# Mutating a minibinder against a head-tail adaptor protein

The binder covers a surface of the head-tail adaptor protein made of strands and neighbouring loops, where positively charged side chains lie among aromatic rings and exposed backbone groups. All structures and effects on binding described here are model predictions, untested by experiment.

Target sequence: MNTRKMTERITFFSKTGKQNEDGETIEPISTDVYSCWAEVSGMTVRDFKTLSGLETGKDTKVFVIRYHPKPPFDNSMYIRFRGTDYKITEIHVDHADKEYISVKAITI

Starting minibinder, 74 residues: MEATYRRIRRKRRFSRRDLRVLRRLMREAERRRRAAAADRSLSEPEREKRVNGYWDLFYSFKNLYDRAAAQLAQ

Predicted starting complex, target first:
């Protein structure tokens, strides 16, 4: 039975600060954490009114992936999709159906 | 399973044999996923890790199958 079109590949990654030889924090280092297939969609009309940056060109997407009871990712992380980085803003886990996780993220 | 998938994925043109192979790979991934989910000898975290691994393989095979089928239908 085919219930969702999970045709896109995404990667969850974290950013950690890296110090130079002088002890100063420099550009963050990105570390890939988890990759999976996802269904990707844009924001709904309702969400349009709540986005403060609607006229700034920022883009919000919803990534739907298979359920994990203990996901190897969290709200502090990012998603790389088709060469664009997104900051995770919300993770919704459906513990009742245990089929999918929805992740909202916005372009950096 | 993965080596066969990667070999087919690299092809520019797909054949009907590729479709049959990919369908077989999809069924095997599903079979292994269900077996892992039922394996009482595994800890819960290990069981979940294996189940999700087989879901990942399943979608890899299905997406390639759909792409190959679309090409052959042209």
């Amino acid at each position: 039975m085919n219930t969702r079109k999970m045709t896109e590949r995404i990667t969850f990654f974290s950013k950690t600060g890296k110090q130079n030889e002088d002890g100063e924090t420099i550009e963050p280092i990105s570390t890939d954490v988890y990759s999976c297939w996802a269904e990707v969609s844009g924001m709904t009309v309702r969400d349009f009114k709540t986005l403060s940056g609607l006229e700034t060109g920022k883009d919000t997407k919803v990534f739907v992936i298979r359920y994990h009871p203990k996901p190897p990712f969290d709200n502090s992380m990012y998603i790389r999709f088709r060469g664009t980085d997104y900051k995770i803003t919300e993770i919704h886990v459906d513990h009742a159906d245990k089929e999918y996780i929805s992740v909202k993220a916005i372009t950096i | 399973m993965e080596a066969t998938y990667r070999r087919i994925r690299r092809k520019r043109r797909f054949s009907r044999r590729d479709l049959r192979v990919l369908r077989r790979l999809m069924r095997e991934a599903e079979r292994r996923r269900r077996a892992a989910a039922a394996d009482r000898s595994l800890s819960e975290p290990e069981r979940e890790k294996r189940v999700n691994g087989y879901w990942d393989l399943f979608y890899s095979f299905k997406n390639l199958y759909d792409r190959a089928a679309a090409q052959l239908a042209q």

The starting binder meets the target with its third helix. Binder Glu48, Asn52 and Trp55 rest against target Pro69, His68 and Arg66, respectively. Binder Asp56 forms a salt bridge with target Arg9 and a backbone hydrogen bond with target Trp37, while binder Tyr59 lies against target Met6, Trp37 and Arg66. Binder Ser60 touches and hydrogen-bonds to target Trp37. Binder Asn63 bonds to the backbone of target Met6 and contacts target Thr7 and Trp37.

Each round mutates the parent, the best binder so far, and is compared with it.

## Round 1

Trp55Tyr/Ser60Thr/Lys62His gives a large predicted loss. The variant cannot be placed reliably on the target. The smaller ring at position 55 may cover target Arg66 less well, and threonine's extra methyl may crowd target Trp37. Binder Lys62 has no steady contact to lose. The parent stays.

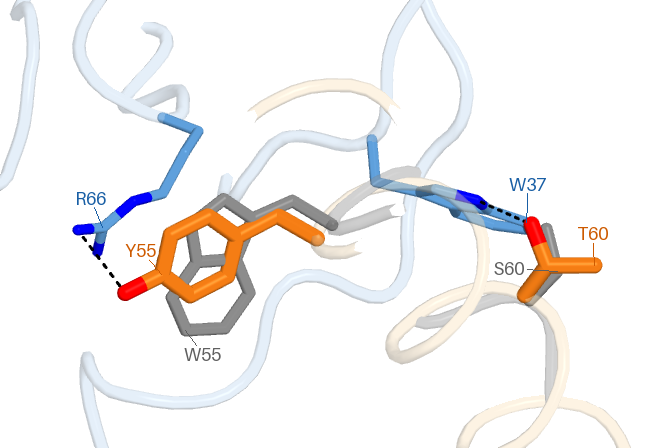
Ser60Thr and Trp55Tyr, with old side chains in gray, new ones in orange, and target Trp37 and Arg66 in blue. Dashes in these pictures mark polar contacts in a single prediction; only those that persist from model to model count as bonds in the text.

## Round 2

With Glu48Asp/Phe58Tyr/Ser60Asp, the modelled interface improves. Binder Asp48 still rests on target Pro69, Tyr58 now grazes target Thr3, and Asp60 keeps serine's packing and hydrogen bond with target Trp37. Elsewhere, binder Asn52 gains a hydrogen bond to the backbone of target Tyr67, while Asp56 loses its backbone bond with target Trp37. An added acid plausibly suits this basic surface, although no single mutation can be credited. This variant becomes the parent.

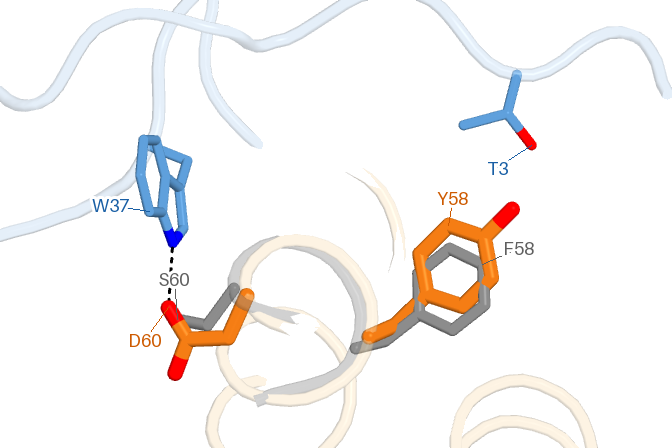
Ser60Asp and Phe58Tyr with target Thr3 and Trp37.

## Round 3

Predicted affinity falls sharply with Asn52Tyr/Asp56Glu/Tyr59Phe. No dependable binding mode emerges, and the variant is dropped. Tyrosine replaces the small amide that bonds to the backbone of target Tyr67, glutamate lengthens the acid paired with target Arg9, and position 59 loses its hydroxyl. Any of these could upset the polar contacts.

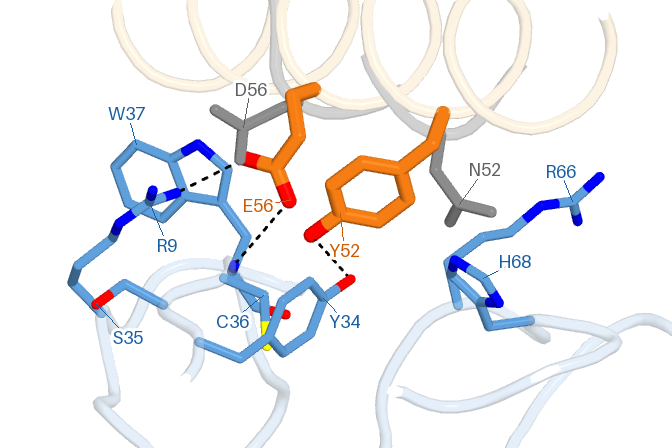
Asn52Tyr and Asp56Glu with target residues including Arg9, Trp37 and His68.

## Round 4

Lys49Leu alone is predicted to destabilize the complex greatly. The lysine has no steady partner, and the leucine only brushes target His68 and Pro69. Binder Glu44 and Asp48 gain salt bridges to target Lys98, while binder Asp60 loses its packing against target Trp37. These contacts do not readily explain so large a loss. The parent is kept.

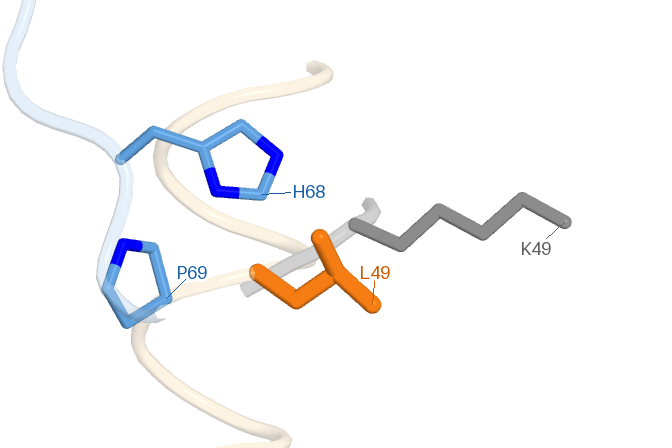
Lys49Leu with target His68 and Pro69.

## Round 5

Asp48Asn/Asn52Gln/Asp56Gln makes predicted binding much weaker, and is not carried forward. The binder's placement becomes uncertain. Neutral amides replace two acids, including the partner of target Arg9, which probably reduces attraction to the basic surface. The longer Gln52 may also fit poorly against the backbone of target Tyr67.

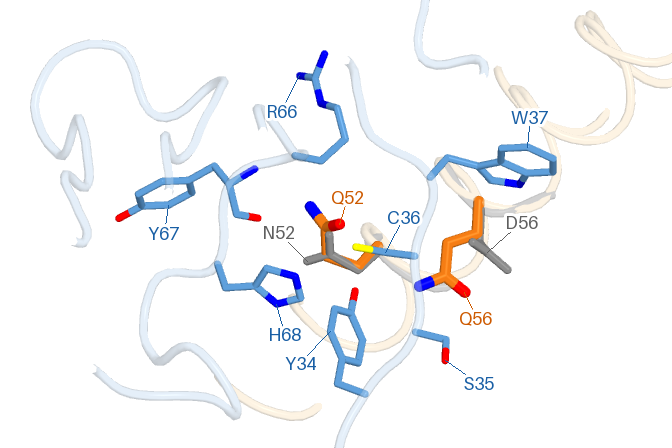
Asp56Gln and Asn52Gln laid onto the parent's pose, with target residues including Trp37, Tyr67 and His68.

## Round 6

The modelled interface deteriorates severely with Asp48Phe/Asn52Trp/Tyr58Asn. No reliable complex is predicted, and the parent stands. Large rings replace short polar side chains facing the target's Tyr67–Pro69 loop, where they may be hard to accommodate. Position 58 loses a ring that only skims target Thr3.

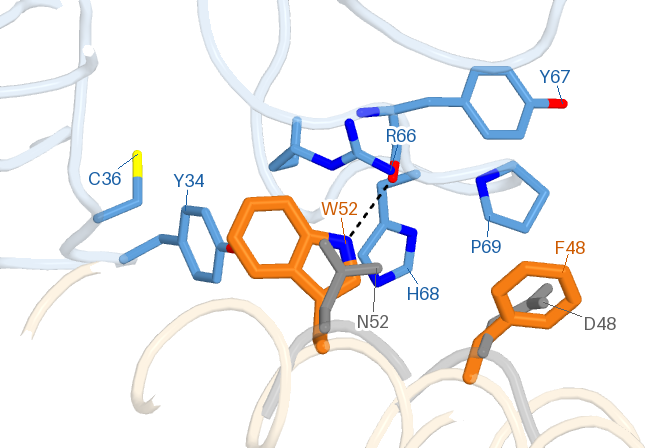
Asn52Trp and Asp48Phe with target residues including Tyr67, His68 and Pro69.

## Round 7

Asn52Met/Trp55Tyr/Tyr59Glu brings a large predicted loss and is discarded. Its contacts cannot be assigned with confidence. In the parent, Tyr59 spans target Thr3, Met6, Trp37 and Arg66, a surface that glutamate is unlikely to cover. Methionine also lacks the hydrogen-bonding amide of binder Asn52, and the ring at position 55 shrinks.

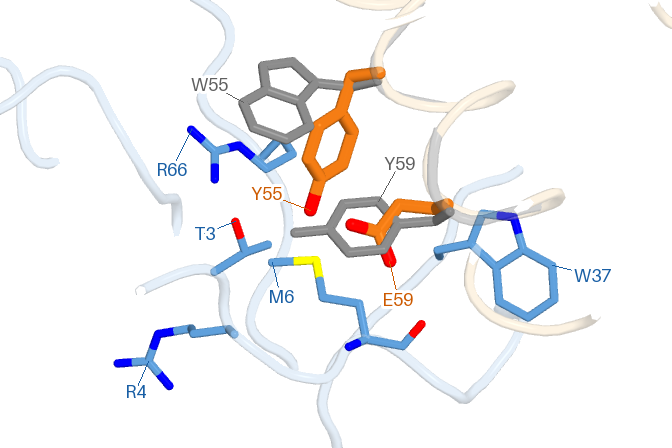
Tyr59Glu and Trp55Tyr laid onto the parent's pose, with target residues including Met6, Trp37 and Arg66.

## Round 8

With Asp56Asn/Tyr58Leu/Asn63Glu, predicted affinity falls steeply. The binder finds no well-defined position, so the parent remains. Asn56 keeps roughly the shape of aspartate but lacks the charge to pair with target Arg9. Glu63 cannot donate a side-chain hydrogen bond as asparagine can, which may cost the link to the backbone of target Met6.

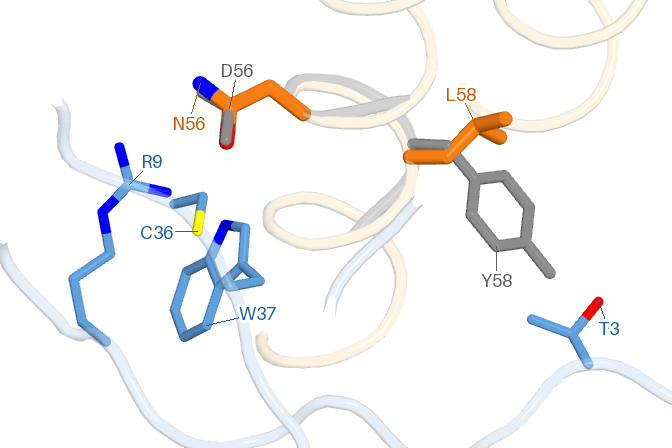
Asp56Asn and Tyr58Leu laid onto the parent's pose, with target Thr3, Arg9, Cys36 and Trp37.

## Round 9

Asp48Ile/Trp55Gln/Asp56Leu is predicted to destabilize the complex severely, and is set aside. The docking is unreliable. Two acids become hydrocarbons, removing the charge opposite target Arg9, and the indole against target Arg66 disappears. An aromatic face can stack on arginine's flat, charged end, an interaction glutamine probably cannot replace.

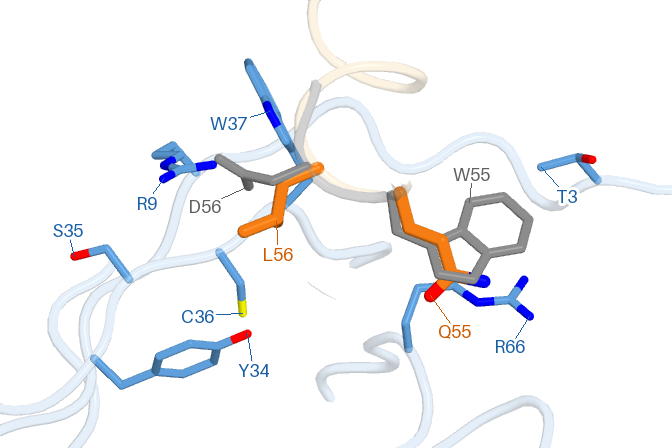
Asp56Leu and Trp55Gln laid onto the parent's pose, with target residues including Arg9, Trp37 and Arg66.

## Round 10

Predicted binding is far weaker for Asp48Phe/Lys49Glu/Asn52Asp. No trustworthy arrangement results, and the parent is retained. The binder becomes more negative overall, so net charge alone seems insufficient. Aspartate may be unable to reproduce Asn52's bond to the backbone of target Tyr67, and phenylalanine adds bulk beside target Pro69.

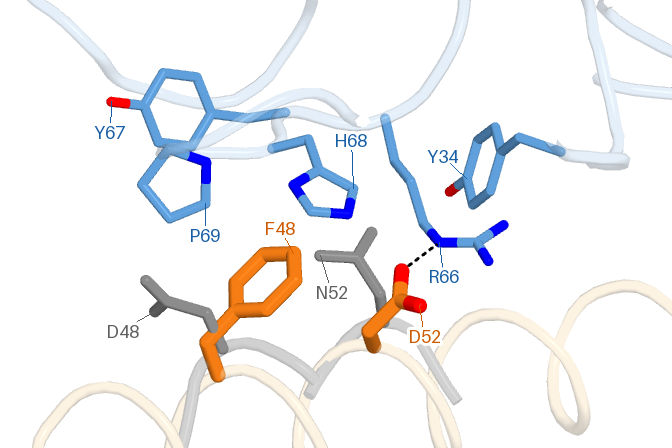
Asn52Asp and Asp48Phe with target residues including Tyr67, His68 and Pro69.

## Round 11

Under Asp56Leu/Tyr58Phe/Tyr59Trp, the modelled interface deteriorates greatly. The binding mode is unresolved, and the mutations are dropped. Leucine cannot form the salt bridge to target Arg9, and tryptophan may be too large for the space tyrosine occupies beside target Met6 and Trp37.

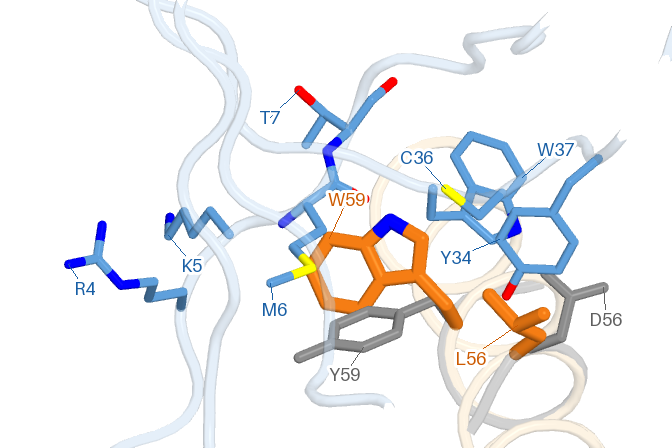
Tyr59Trp and Asp56Leu laid onto the parent's pose, with target residues including Arg4, Met6 and Trp37.

## Round 12

Asp48Ala/Asp56Ser/Asn63Gly produces a large predicted loss, leaving the parent in place. The variant has no convincing fit. Its smaller side chains remove the acids facing target Pro69 and Arg9 and the amide bonded to the backbone of target Met6. Glycine may also loosen the helix.

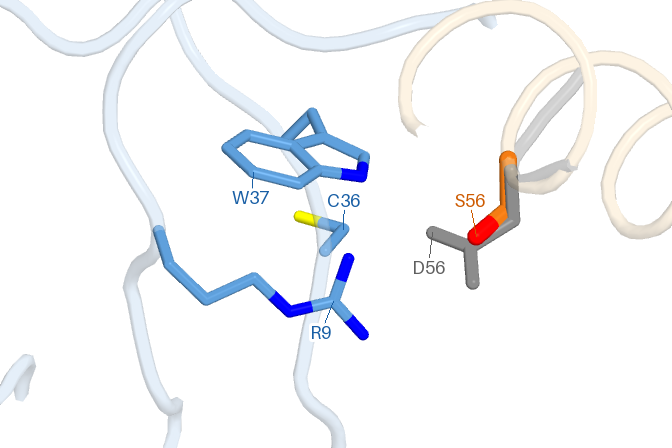
Asp56Ser laid onto the parent's pose, with target Arg9, Cys36 and Trp37.

## Round 13

Predicted affinity rises with Arg40Pro. Position 40 lies in a binder loop, where neither side chain steadily touches the target. Even so, binder Asp48 and Asn52 gain hydrogen bonds to target His68, and binder Tyr59 trades packing against target Arg66 for a hydrogen bond to it. Proline restricts the backbone, so it may act indirectly by steadying the loop ahead of the third helix. This variant becomes the parent.

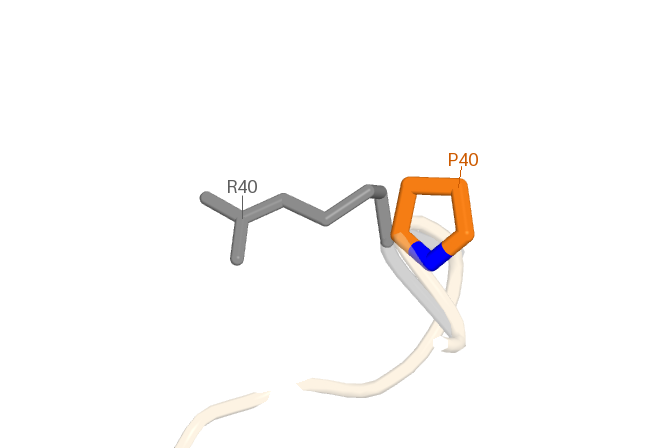
Arg40Pro, with no target residue near enough to be drawn.

## Round 14

Ala3Glu/Arg17Ala/Lys49Leu leaves predicted binding much weaker, and is not kept. The complex can no longer be modelled with confidence. The mutations sit in the first, second and third helices, respectively, and none of the original side chains steadily contacts the target. The contacts therefore leave the loss unexplained.

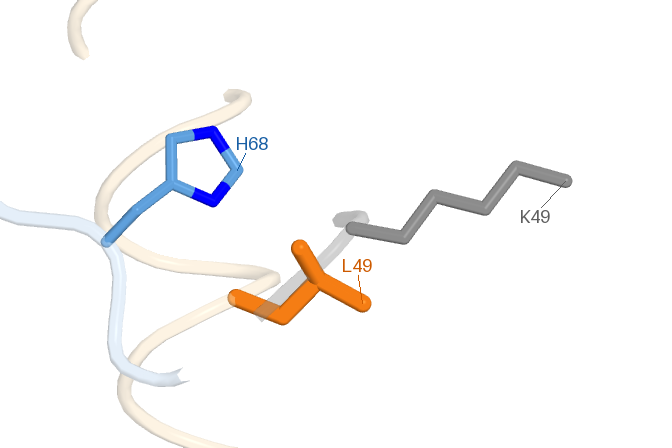
Lys49Leu with target His68.

## Round 15

Asn52Leu on its own causes a large predicted loss. Leucine still lies against target His68, but asparagine's hydrogen bonds to that residue and to the backbone of target Tyr67 are gone. Binder Asp48 also loses its bond to target His68, and binder Tyr59 reverts from hydrogen bonding to packing against target Arg66. Since leucine and asparagine are similar in size, the polar amide appears to be what matters. Asn52 is retained.

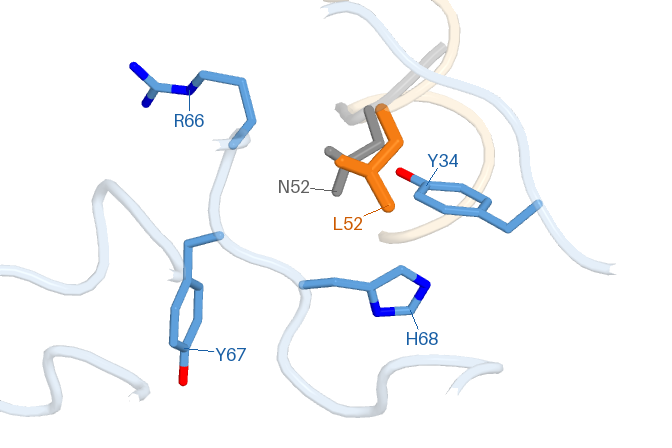
Asn52Leu with target Tyr34, Arg66, Tyr67 and His68.

## Round 16

Pro45Glu/Lys49Leu/Lys62Glu is predicted to stabilize the complex, and is carried forward. Each position goes from having no steady partner to touching the target. Binder Glu45 lies along target Lys70 and forms a salt bridge with it, Leu49 rests on target Pro69, and Glu62 meets target Lys5. Binder Glu44 and Asp48 gain salt bridges to target Lys98, and Asp48 also contacts target Tyr67. In exchange, target His68 loses its hydrogen bonds to binder Asp48 and Asn52 and its packing with Asn52.

Lys49Leu alone gives a large predicted loss in round 4, despite the same bridges to target Lys98. The new glutamates facing target lysines are therefore plausible contributors, though neither is tested separately and leucine's effect may depend on its surroundings.

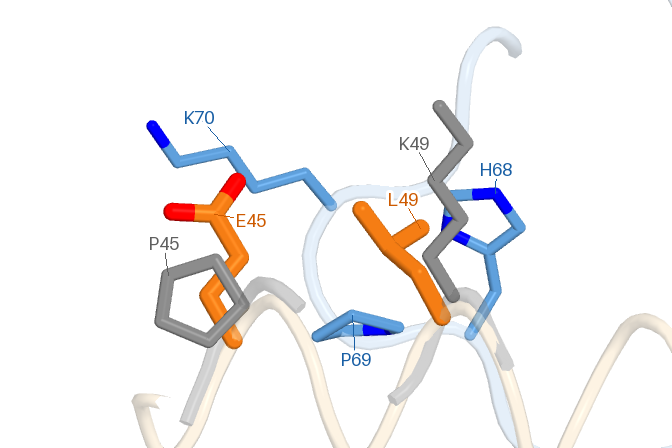
Pro45Glu and Lys49Leu, with the old binder laid onto the new pose beside target His68, Pro69 and Lys70.

## The final design

The best design is the round 16 variant, which carries Arg40Pro/Pro45Glu/Glu48Asp/Lys49Leu/Phe58Tyr/Ser60Asp/Lys62Glu. Its interface is modelled with confidence, and its predicted binding is far stronger than that of the starting design.

Final sequence: MEATYRRIRRKRRFSRRDLRVLRRLMREAERRRRAAAADPSLSEEERDLRVNGYWDLYYDFENLYDRAAAQLAQ

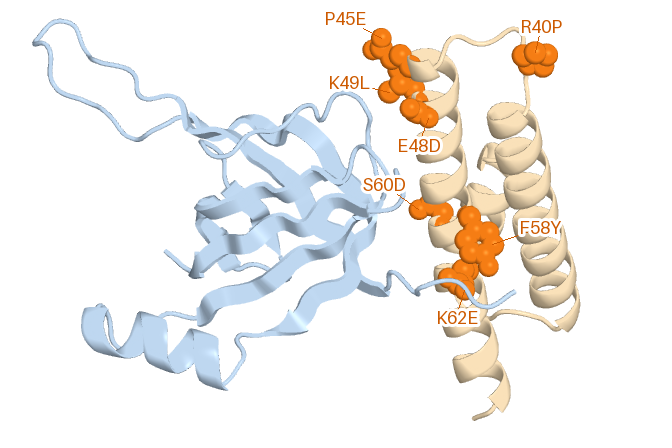
The whole final complex, with the target in pale blue, the binder in pale orange and side chains that differ from the start as orange spheres.

## What this target wants from a binder

The predictions favor a helix with an aromatic centre, short amides that reach the target's backbone, and acids opposite its basic residues. At the centre, binder Trp55 covers target Thr3 and Arg66. Binder Tyr59 lies against target Met6 and Trp37 and hydrogen-bonds to target Arg66 and the backbone of target Arg4.

Binder Asn52, which in the final model bonds to target Tyr34 and the backbone of target Tyr67, has the most direct support, since replacing it alone with leucine gives a large predicted loss. Binder Asn63 makes a similar link to the backbone of target Met6.

Among the binder's acids, Asp56 pairs with target Arg9, Glu44 and Asp48 with target Lys98, Glu45 with target Lys70, and Asp66 with target Lys5. Binder Glu62 also touches target Lys5, and Asp60 hydrogen-bonds to target Trp37. Away from the interface, proline is favored over arginine at binder position 40.

The predictions argue against replacing binder Asn52 or introducing Leu49 by itself. Every variant that alters binder Trp55, Asp56, Tyr59 or Asn63, or removes the acid at position 48, also fares far worse. Those mutations always come with others, so their individual costs remain uncertain. Overall, the predictions favor keeping this central set intact and adding complementary charge around its edges.